# Nanobody mutations against 6-carboxy-5,6,7,8-tetrahydropterin synthase

A histidine, the first in a His-Gly-His stretch of strand, marked the middle of the site studied on 6-carboxy-5,6,7,8-tetrahydropterin synthase from unclassified Elusimicrobiota. Around it lay short strand segments and two loops, each bearing tyrosine and charged residues. The binder was a nanobody (VHH). All structures and outcomes here were computed, with each verdict resting on a model's score for the predicted interface rather than on an experiment.

Target sequence, possibly one domain of the enzyme: MYEVIIEKSFSSAHFLRKYKGKDEPLHGHNWKVQVEFRGNALVQPEEYLVDFVEANEELAKIIAKIDYKNINEVPPFDKRNTSAENIARWICEEFGNTKIQPKPSRVTVWETDTGAARFIPDNA

Starting nanobody: DVQLQESGGGSVQAGGSLTLSCTASGLTISRFDFGWYRQAPGKERELIATIMPGGLTFYKDSVQGRFIITRDNTGDNTKSTVTLQMNRLKPEDTAVYYCNTYNYAIYLETWGQGTRVTVSS

Predicted structure:
């Protein structure tokens, strides 16, 4: 079993809706994202699980949609709360729109240096 | 504890400019997010501009391009001055303006007492 990890940081503002009965003030974080891929088979003849260049390019496109933005204004976050859990799930879903194979086995989002959330799709 | 003092409110004719200032002090105040809110008579308080510790700014659409929020940190991370430059003022900008700070790490939110801005036609 092989695992491959790519990582990207971004800076964005968000707020949690209805946090303890009230919307938080808009505030910022320096977020970190790890996207992990898992599999037994390597692509021939190069013998990699996933191409780092291609995977990082797709991650950069996904992150560009929310980097330096108020995440709460970017669909689907105009309706979905902007927890680290939901951001992790969204990044995983956005990879589903790419040609990258295999699909992510998990996505981890660090909201701060001390707190992260992870989304693990059902078939990971 | 965080201490906030707003200043710079007053009366101005439409098309004019005003500069609001929020002087803040507190332990590690340089790490706090700051916002300017306003409340017109009979309306809910609304966020109009935000500035993060790293200088990233966000504006409500109604003030985008007219208002400029800036921040200057001094006092070895214990003092910040946050300024709202308000240009091309309109009568609908008439409100009490509030400075707000937020530290998400400890969920500490502090409000100033407000400064009144009146824009006459």
């Amino acid at each position: 079993m092989y695992e491959v990890i790519i990582e990207k940081s971004f800076s964005s503002a968000h707020f949690l809706r209805k946090y303890k009965g009230k919307d938080e003030p808009l505030h910022g974080h320096n977020w970190k994202v790890q996207v992990e891929f898992r599999g037994n088979a390597l692509v021939q003849p190069e013998e990699y699980l996933v191409d780092f260049v291609e995977a990082n390019e797709e991650l950069a496109k996904i992150i560009a949609k929310i980097d330096y933005k108020n995440i709460n204004e970017v669909p689907p976050f105009d309706k979905r709360n902007t927890s680290a859990e939901n951001i992790a799930r969204w990044i995983c879903e956005e990879f589903g729109n790419t040609k990258i194979q295999p699909k992510p086995s998990r996505v981890t989002v660090w909201e701060t240096d001390t707190g992260a959330a992870r989304f693990i799709p059902d078939n990971a | 504890d965080v201490q906030l003092q707003e200043s710079g409110g007053g009366s101005v004719q439409a098309g004019g400019s005003l500069t609001l200032s929020c002087t803040a002090s507190g332990l590690t105040i340089s790490r706090f997010d700051f916002g300017w809110y306003r409340q017109a008579p009979g309306k809910e308080r609304e966020l109009i501009a935000t500035i993060m510790p790293g200088g990233l700014t966000f504006y409500k659409d109604s003030v985008q391009g007219r208002f400029i929020i800036t921040r200057d940190n001094t006092g070895d991370n214990t003092k910040s001055t946050v300024t709202l430059q308000m240009n091309r003022l309109k009568p609908e900008d008439t409100a009490v303006y509030y400075c707000n700070t937020y530290n998400y790490a400890i969920y500490l939110e502090t409000w100033g007492q407000g400064t009144r801005v009146t824009v006459s036609s």

Numbering runs sequentially along each chain and follows no antibody scheme. In the starting model, the nanobody's CDR1 residue Asp33 lay against target His27 and hydrogen bonded to the backbone of Gly28, while framework Leu47 touched target Leu26. CDR2 faced the target's Ala13 and Tyr68 region, and CDR3 ran along target residues 19 to 29. Each candidate was made from the best design so far, called the parent, and compared with it.

## L56Y + F58T + Y107M

In CDR2, Leu56 rested on target Tyr68, and Phe58 reached target Ala13, Leu26, Tyr68, Lys69 and Asn70. Tyr107 in CDR3 leaned on target Tyr19.

The candidate was far inferior by the score, and the starting design remained the parent. The model could not place it reliably. Threonine probably covered little of the broad patch that the phenylalanine ring had occupied, although any of the three mutations could have contributed.

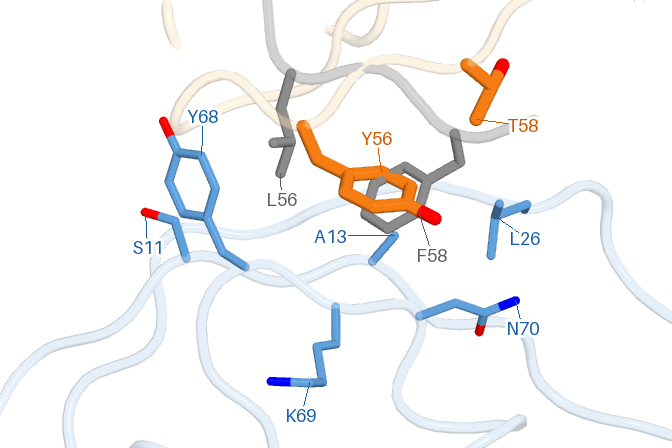
F58T and L56Y near target Ala13, Leu26 and Tyr68, with old side chains in gray, new ones in orange and target residues in blue. The close-ups each come from a single predicted structure, whose polar contacts are dashed; the discussion ignores those that don't recur across predictions.

## G54N + T57A + Y107N

Neither Gly54 nor Thr57 in CDR2 had a steady contact with the target. Tyr107 again began against target Tyr19.

This combination was superior by the score and became the parent. Asn107 kept the contact with Tyr19, so that contact did not require an aromatic ring. Asn54 grazed target Ser11 and Asn30, Ala57 made no lasting contact, and the unmutated Leu56 now reached target Ser11. CDR2 may have settled closer to the strands, but the gain could not be assigned to one mutation.

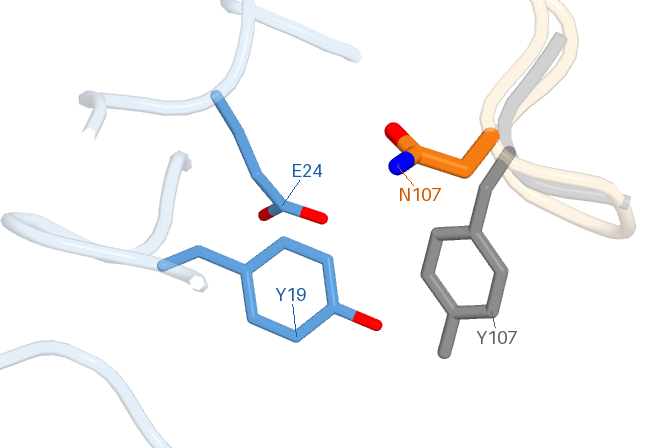
Y107N with target Tyr19 and Glu24.

## Y102F

Tyr102 in CDR3 lay against target Pro25 and His27 and hydrogen bonded to Glu24. Phenylalanine has the same ring without the hydroxyl.

By the score the mutant was inferior, and it was dropped. Phe102 still touched Pro25 and His27, but the bond to Glu24 was gone. A phenolic hydroxyl is a good donor to a carboxylate, and its loss was the likely cost.

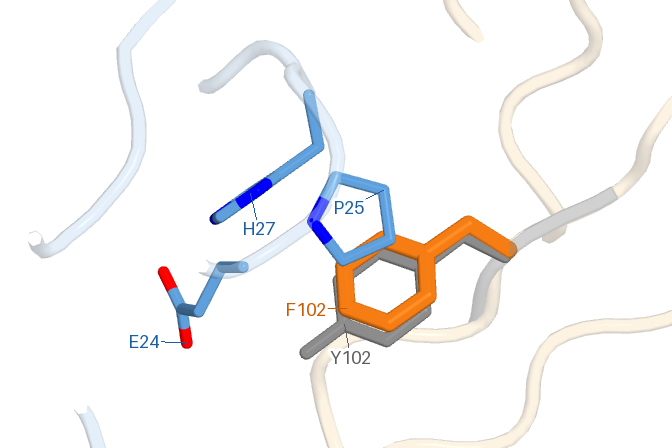
Y102F beside target Glu24, Pro25 and His27.

## L56M

The parent's Leu56 touched target Ser11 and Tyr68. This candidate exchanged it for the unbranched, more flexible methionine.

The score was essentially unchanged, so leucine stayed. Met56 met the same two residues, suggesting that one medium-sized nonpolar side chain served about as well as another here.

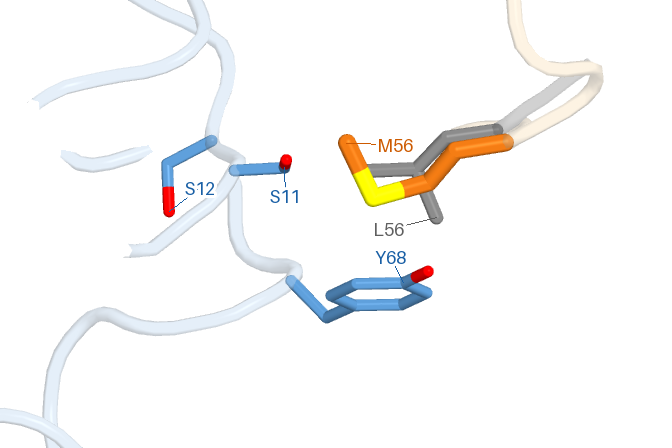
L56M with target Ser11, Ser12 and Tyr68.

## L56R + Y102F

Arginine replaced Leu56, the neighbor of target Ser11 and Tyr68. At the same time, Tyr102 lost the hydroxyl that had bonded to target Glu24.

The pair proved inferior by the score and was not kept. No dependable pose emerged. Y102F had already been costly alone and might account for the decline, leaving the effect of arginine unresolved.

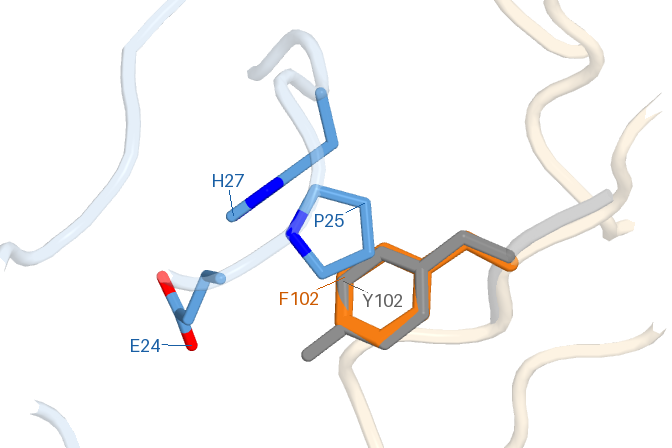
The Y102F mutation near target Glu24, Pro25 and His27.

## F58V + Y104Q

In this parent, Phe58 spanned target Ser12, Ala13, Tyr68 and Lys69. Tyr104 in CDR3 covered target His27, His29 and Thr112.

The score rated the candidate inferior, and the parent stood. Val58 touched only Lys69 and Asn70, and Gln104 only His27. Nanobody Met52 shifted from target His29 to Ala13, and Asn54 gained a hydrogen bond to target Asn30, while Tyr102 lost its bond to Glu24. Removing two rings apparently cost more surface contact than the rearrangement recovered, though their shares could not be separated.

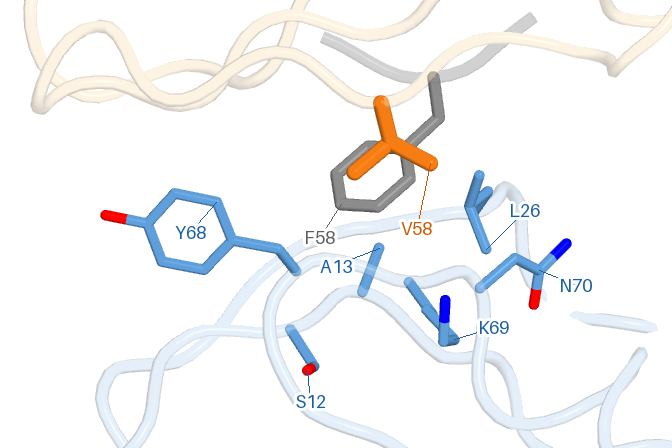
F58V among target Ser12, Ala13, Leu26, Tyr68, Lys69 and Asn70.

## F58A + Y102V + E109P

Phe58 lay across the target's Ala13 and Tyr68 patch, and Tyr102 met Glu24, Pro25 and His27. Glu109 in CDR3 formed a salt bridge with target Lys22 and touched Pro25.

Far inferior by the score, this candidate was discarded. Its position on the target was uncertain. The mutations removed two rings, a hydroxyl and a charge, and proline also restricts the backbone, so there were several plausible causes.

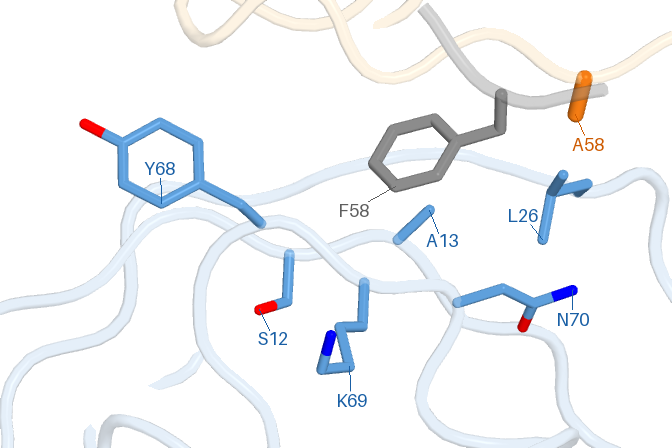
F58A facing target Ala13, Leu26, Tyr68 and their neighbors.

## E109H

Here Glu109 was changed alone, from the acid that paired with target Lys22 and touched Pro25 to a histidine.

The result was far inferior by the score, and glutamate was retained. The prediction gave no trustworthy arrangement of the two chains. Histidine is mostly uncharged at neutral pH and offers lysine no negative partner, so losing the charge was a reasonable explanation.

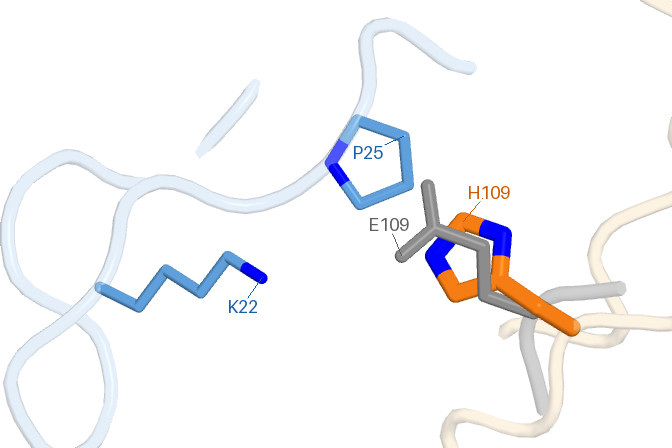
E109H next to target Lys22 and Pro25.

## Y104L

Tyr104, which lay over target His27, His29 and Thr112, became leucine.

This single mutation left the design far inferior by the score, and it was set aside. There was no credible pose to inspect. Leucine is hydrophobic but shorter and branched, so the histidines probably favored tyrosine's flat ring, its hydroxyl or both. That reading also fitted the reduced reach of Gln104.

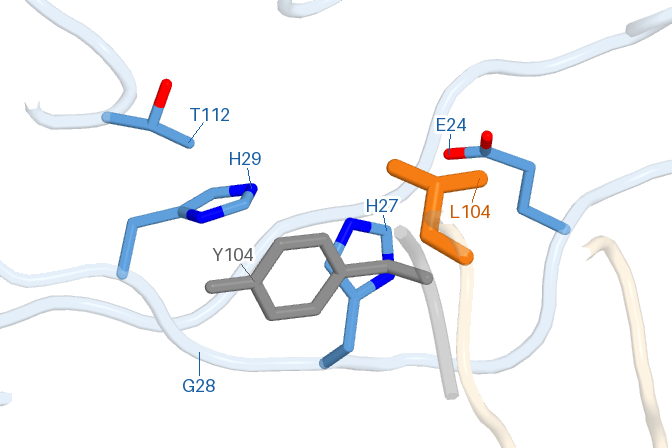
Y104L with target Glu24, His27, Gly28, His29 and Thr112.

## L56R + Y102F + N103D

Leu56 began against target Ser11 and Tyr68, and Tyr102 against Pro25 and His27, with its bond to Glu24. Asn103 in CDR3 had no persistent target contact.

The candidate came out inferior by the score, leaving the parent in place. Arg56 kept both of leucine's contacts and added hydrogen bonds to Tyr68 and the Ser11 backbone, and nanobody Met52 also reached Ser11. Asp103 stayed clear of the target, while Phe102 again lacked the Glu24 bond. That loss may have outweighed the new CDR2 contacts, though an effect of Asp103 could not be excluded.

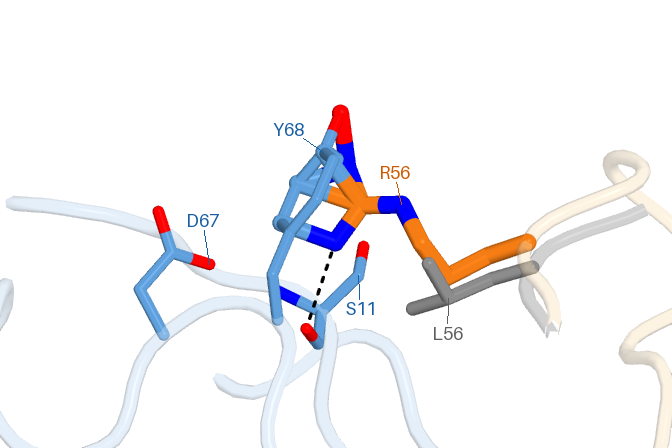
L56R beside target Ser11, Asp67 and Tyr68.

## F34L + L56R

Phe34 in CDR1 made no steady contact with the target. Leu56, as before, sat on target Ser11 and Tyr68.

By the score this candidate was far superior, and it took over as parent. Arg56 lay along Ser11 and Tyr68, hydrogen bonded to the Ser11 backbone and formed a salt bridge with target Asp67. Nanobody Met52 reached Ser11, and Asn54 now hydrogen bonded to both Ser11 and Asn30.

Arginine seemed to suit the spot because its aliphatic stem could pack like leucine while its charged tip reached polar partners. Unlike the earlier Arg56 candidates, this one kept Tyr102. Leu34 did not engage the target but might have altered how the loops were supported, so the credit belonged to the pair.

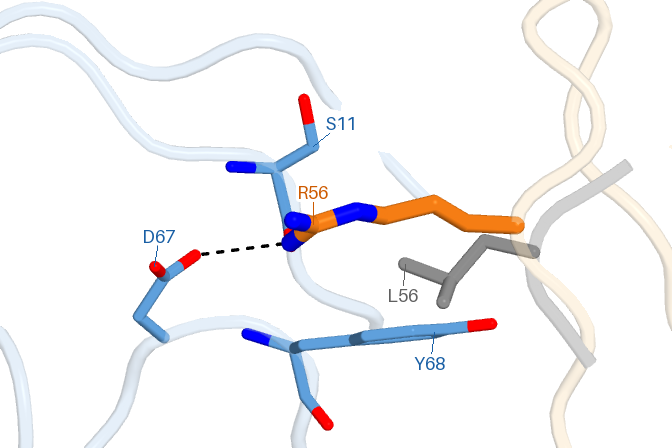
The L56R mutation with target Ser11, Asp67 and Tyr68.

## M52Y + N107W

Met52 in CDR2 fitted against target Ser11, Gly28 and His29, and Asn107 touched target Tyr19. Both became large aromatic residues.

The score placed this candidate far below the parent, and neither mutation was kept. No convincing complex was predicted. A rigid tyrosine may have crowded the strand surface that flexible methionine could follow. Position 107 had accommodated tyrosine in the starting design, but the bulkier tryptophan could also have interfered.

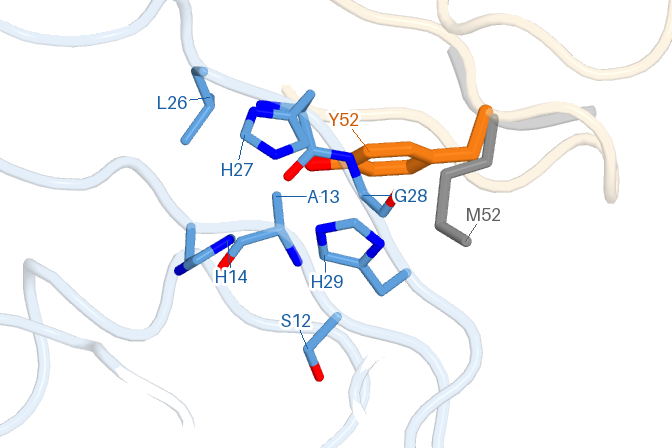
M52Y, with the variant laid onto the earlier design's pose, near target Ala13, His27, Gly28 and His29.

## N54V

Asn54 hydrogen bonded to target Ser11 and Asn30. Valine is similar in size but nonpolar and branched close to the backbone.

The mutant was far inferior by the score, so asparagine stayed. Val54 only brushed Asn30. The nanobody also lost the contact of Thr50 with target Leu26, the backbone hydrogen bond from Ala57 to target Tyr68, and the bond from Tyr102 to target Glu24. These scattered losses suggested that Asn54 helped seat the whole binder, through its hydrogen bonds or the loop shape it allowed.

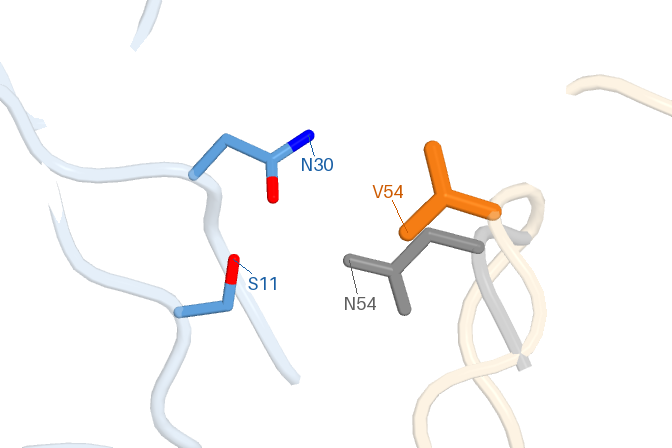
N54V with target Ser11 and Asn30.

## N54R + Y102F

Arginine took the place of Asn54, the partner of target Ser11 and Asn30. Phenylalanine replaced Tyr102, which touched target Glu24, Pro25 and His27 and bonded to Glu24.

This pairing was far inferior by the score and went no further. Arg54 made only glancing contact with Asn30, Phe102 kept just Pro25 and His27, and the Ala57 backbone bond to target Tyr68 disappeared. Arginine was probably too long to reproduce asparagine's close hydrogen bonds, adding to the cost already seen for Y102F.

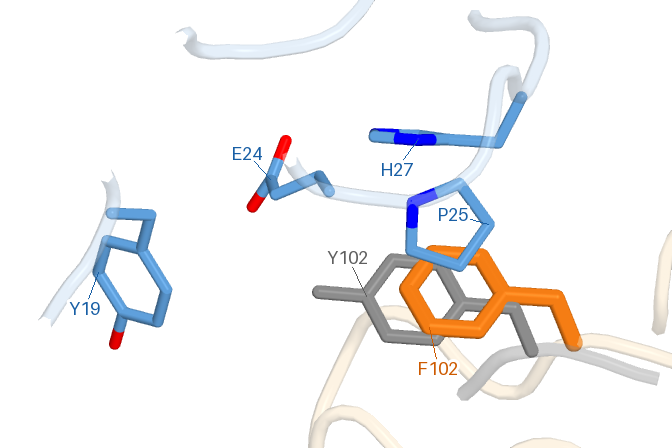
Y102F with target Tyr19, Glu24, Pro25 and His27.

## A105D

Ala105 in CDR3 had no stable contact with the target. Aspartate added a negative charge there.

The candidate was superior by the score and was carried forward. Asp105 made no steady target contact either, so the contacts did not explain the gain. An effect on loop shape or longer-range electrostatics was possible.

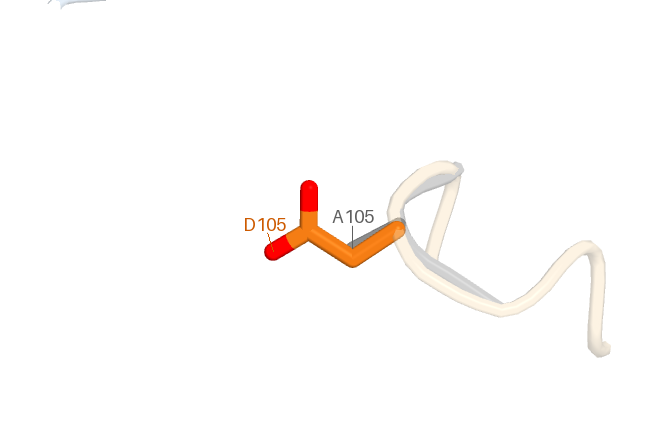
A105D, with no target residue close enough to be drawn.

## The resulting design

The best design overall carried F34L + G54N + L56R + T57A + A105D + Y107N. It was far superior to the start by the score, and its interface was predicted with confidence.

Final sequence: DVQLQESGGGSVQAGGSLTLSCTASGLTISRFDLGWYRQAPGKERELIATIMPNGRAFYKDSVQGRFIITRDNTGDNTKSTVTLQMNRLKPEDTAVYYCNTYNYDINLETWGQGTRVTVSS

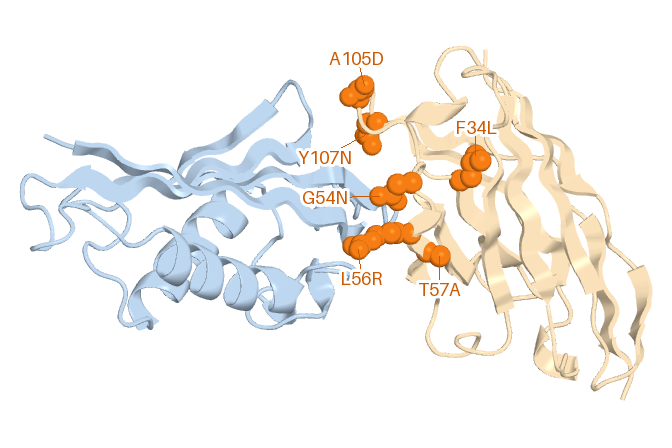
The whole final complex, with the target in pale blue, the nanobody in pale orange and side chains that differ from the start as orange spheres.

## What this target wants from a binder

In CDR3, the predictions favored tyrosine at 102, with its ring on target Pro25 and His27 and its hydroxyl available to Glu24, and another tyrosine at 104 over target His27 and His29. Glutamate was preferred to histidine at 109, although the final model showed only its Pro25 contact and not the earlier Lys22 salt bridge. Asparagine sufficed at 107 against target Tyr19, and aspartate at 105 helped without a visible partner.

In CDR2, they favored a short amide at 54 for target Ser11 and Asn30. Arginine at 56, reaching target Ser11, Asp67 and Tyr68, did well alongside Leu34 and Tyr102. Methionine at 52 and phenylalanine at 58 supplied packing, though both were changed only in combinations. The contacts of nanobody Asp33 with target His27 and Gly28, and of Leu47 and Thr50 with target Leu26, went untested.

The clearest changes to avoid, by these predictions, were removal of the Tyr102 hydroxyl, leucine at 104, histidine at 109 and valine at 54. Combinations that shrank Phe58, put arginine at 54, or placed large rings at both 52 and 107 were also disfavored.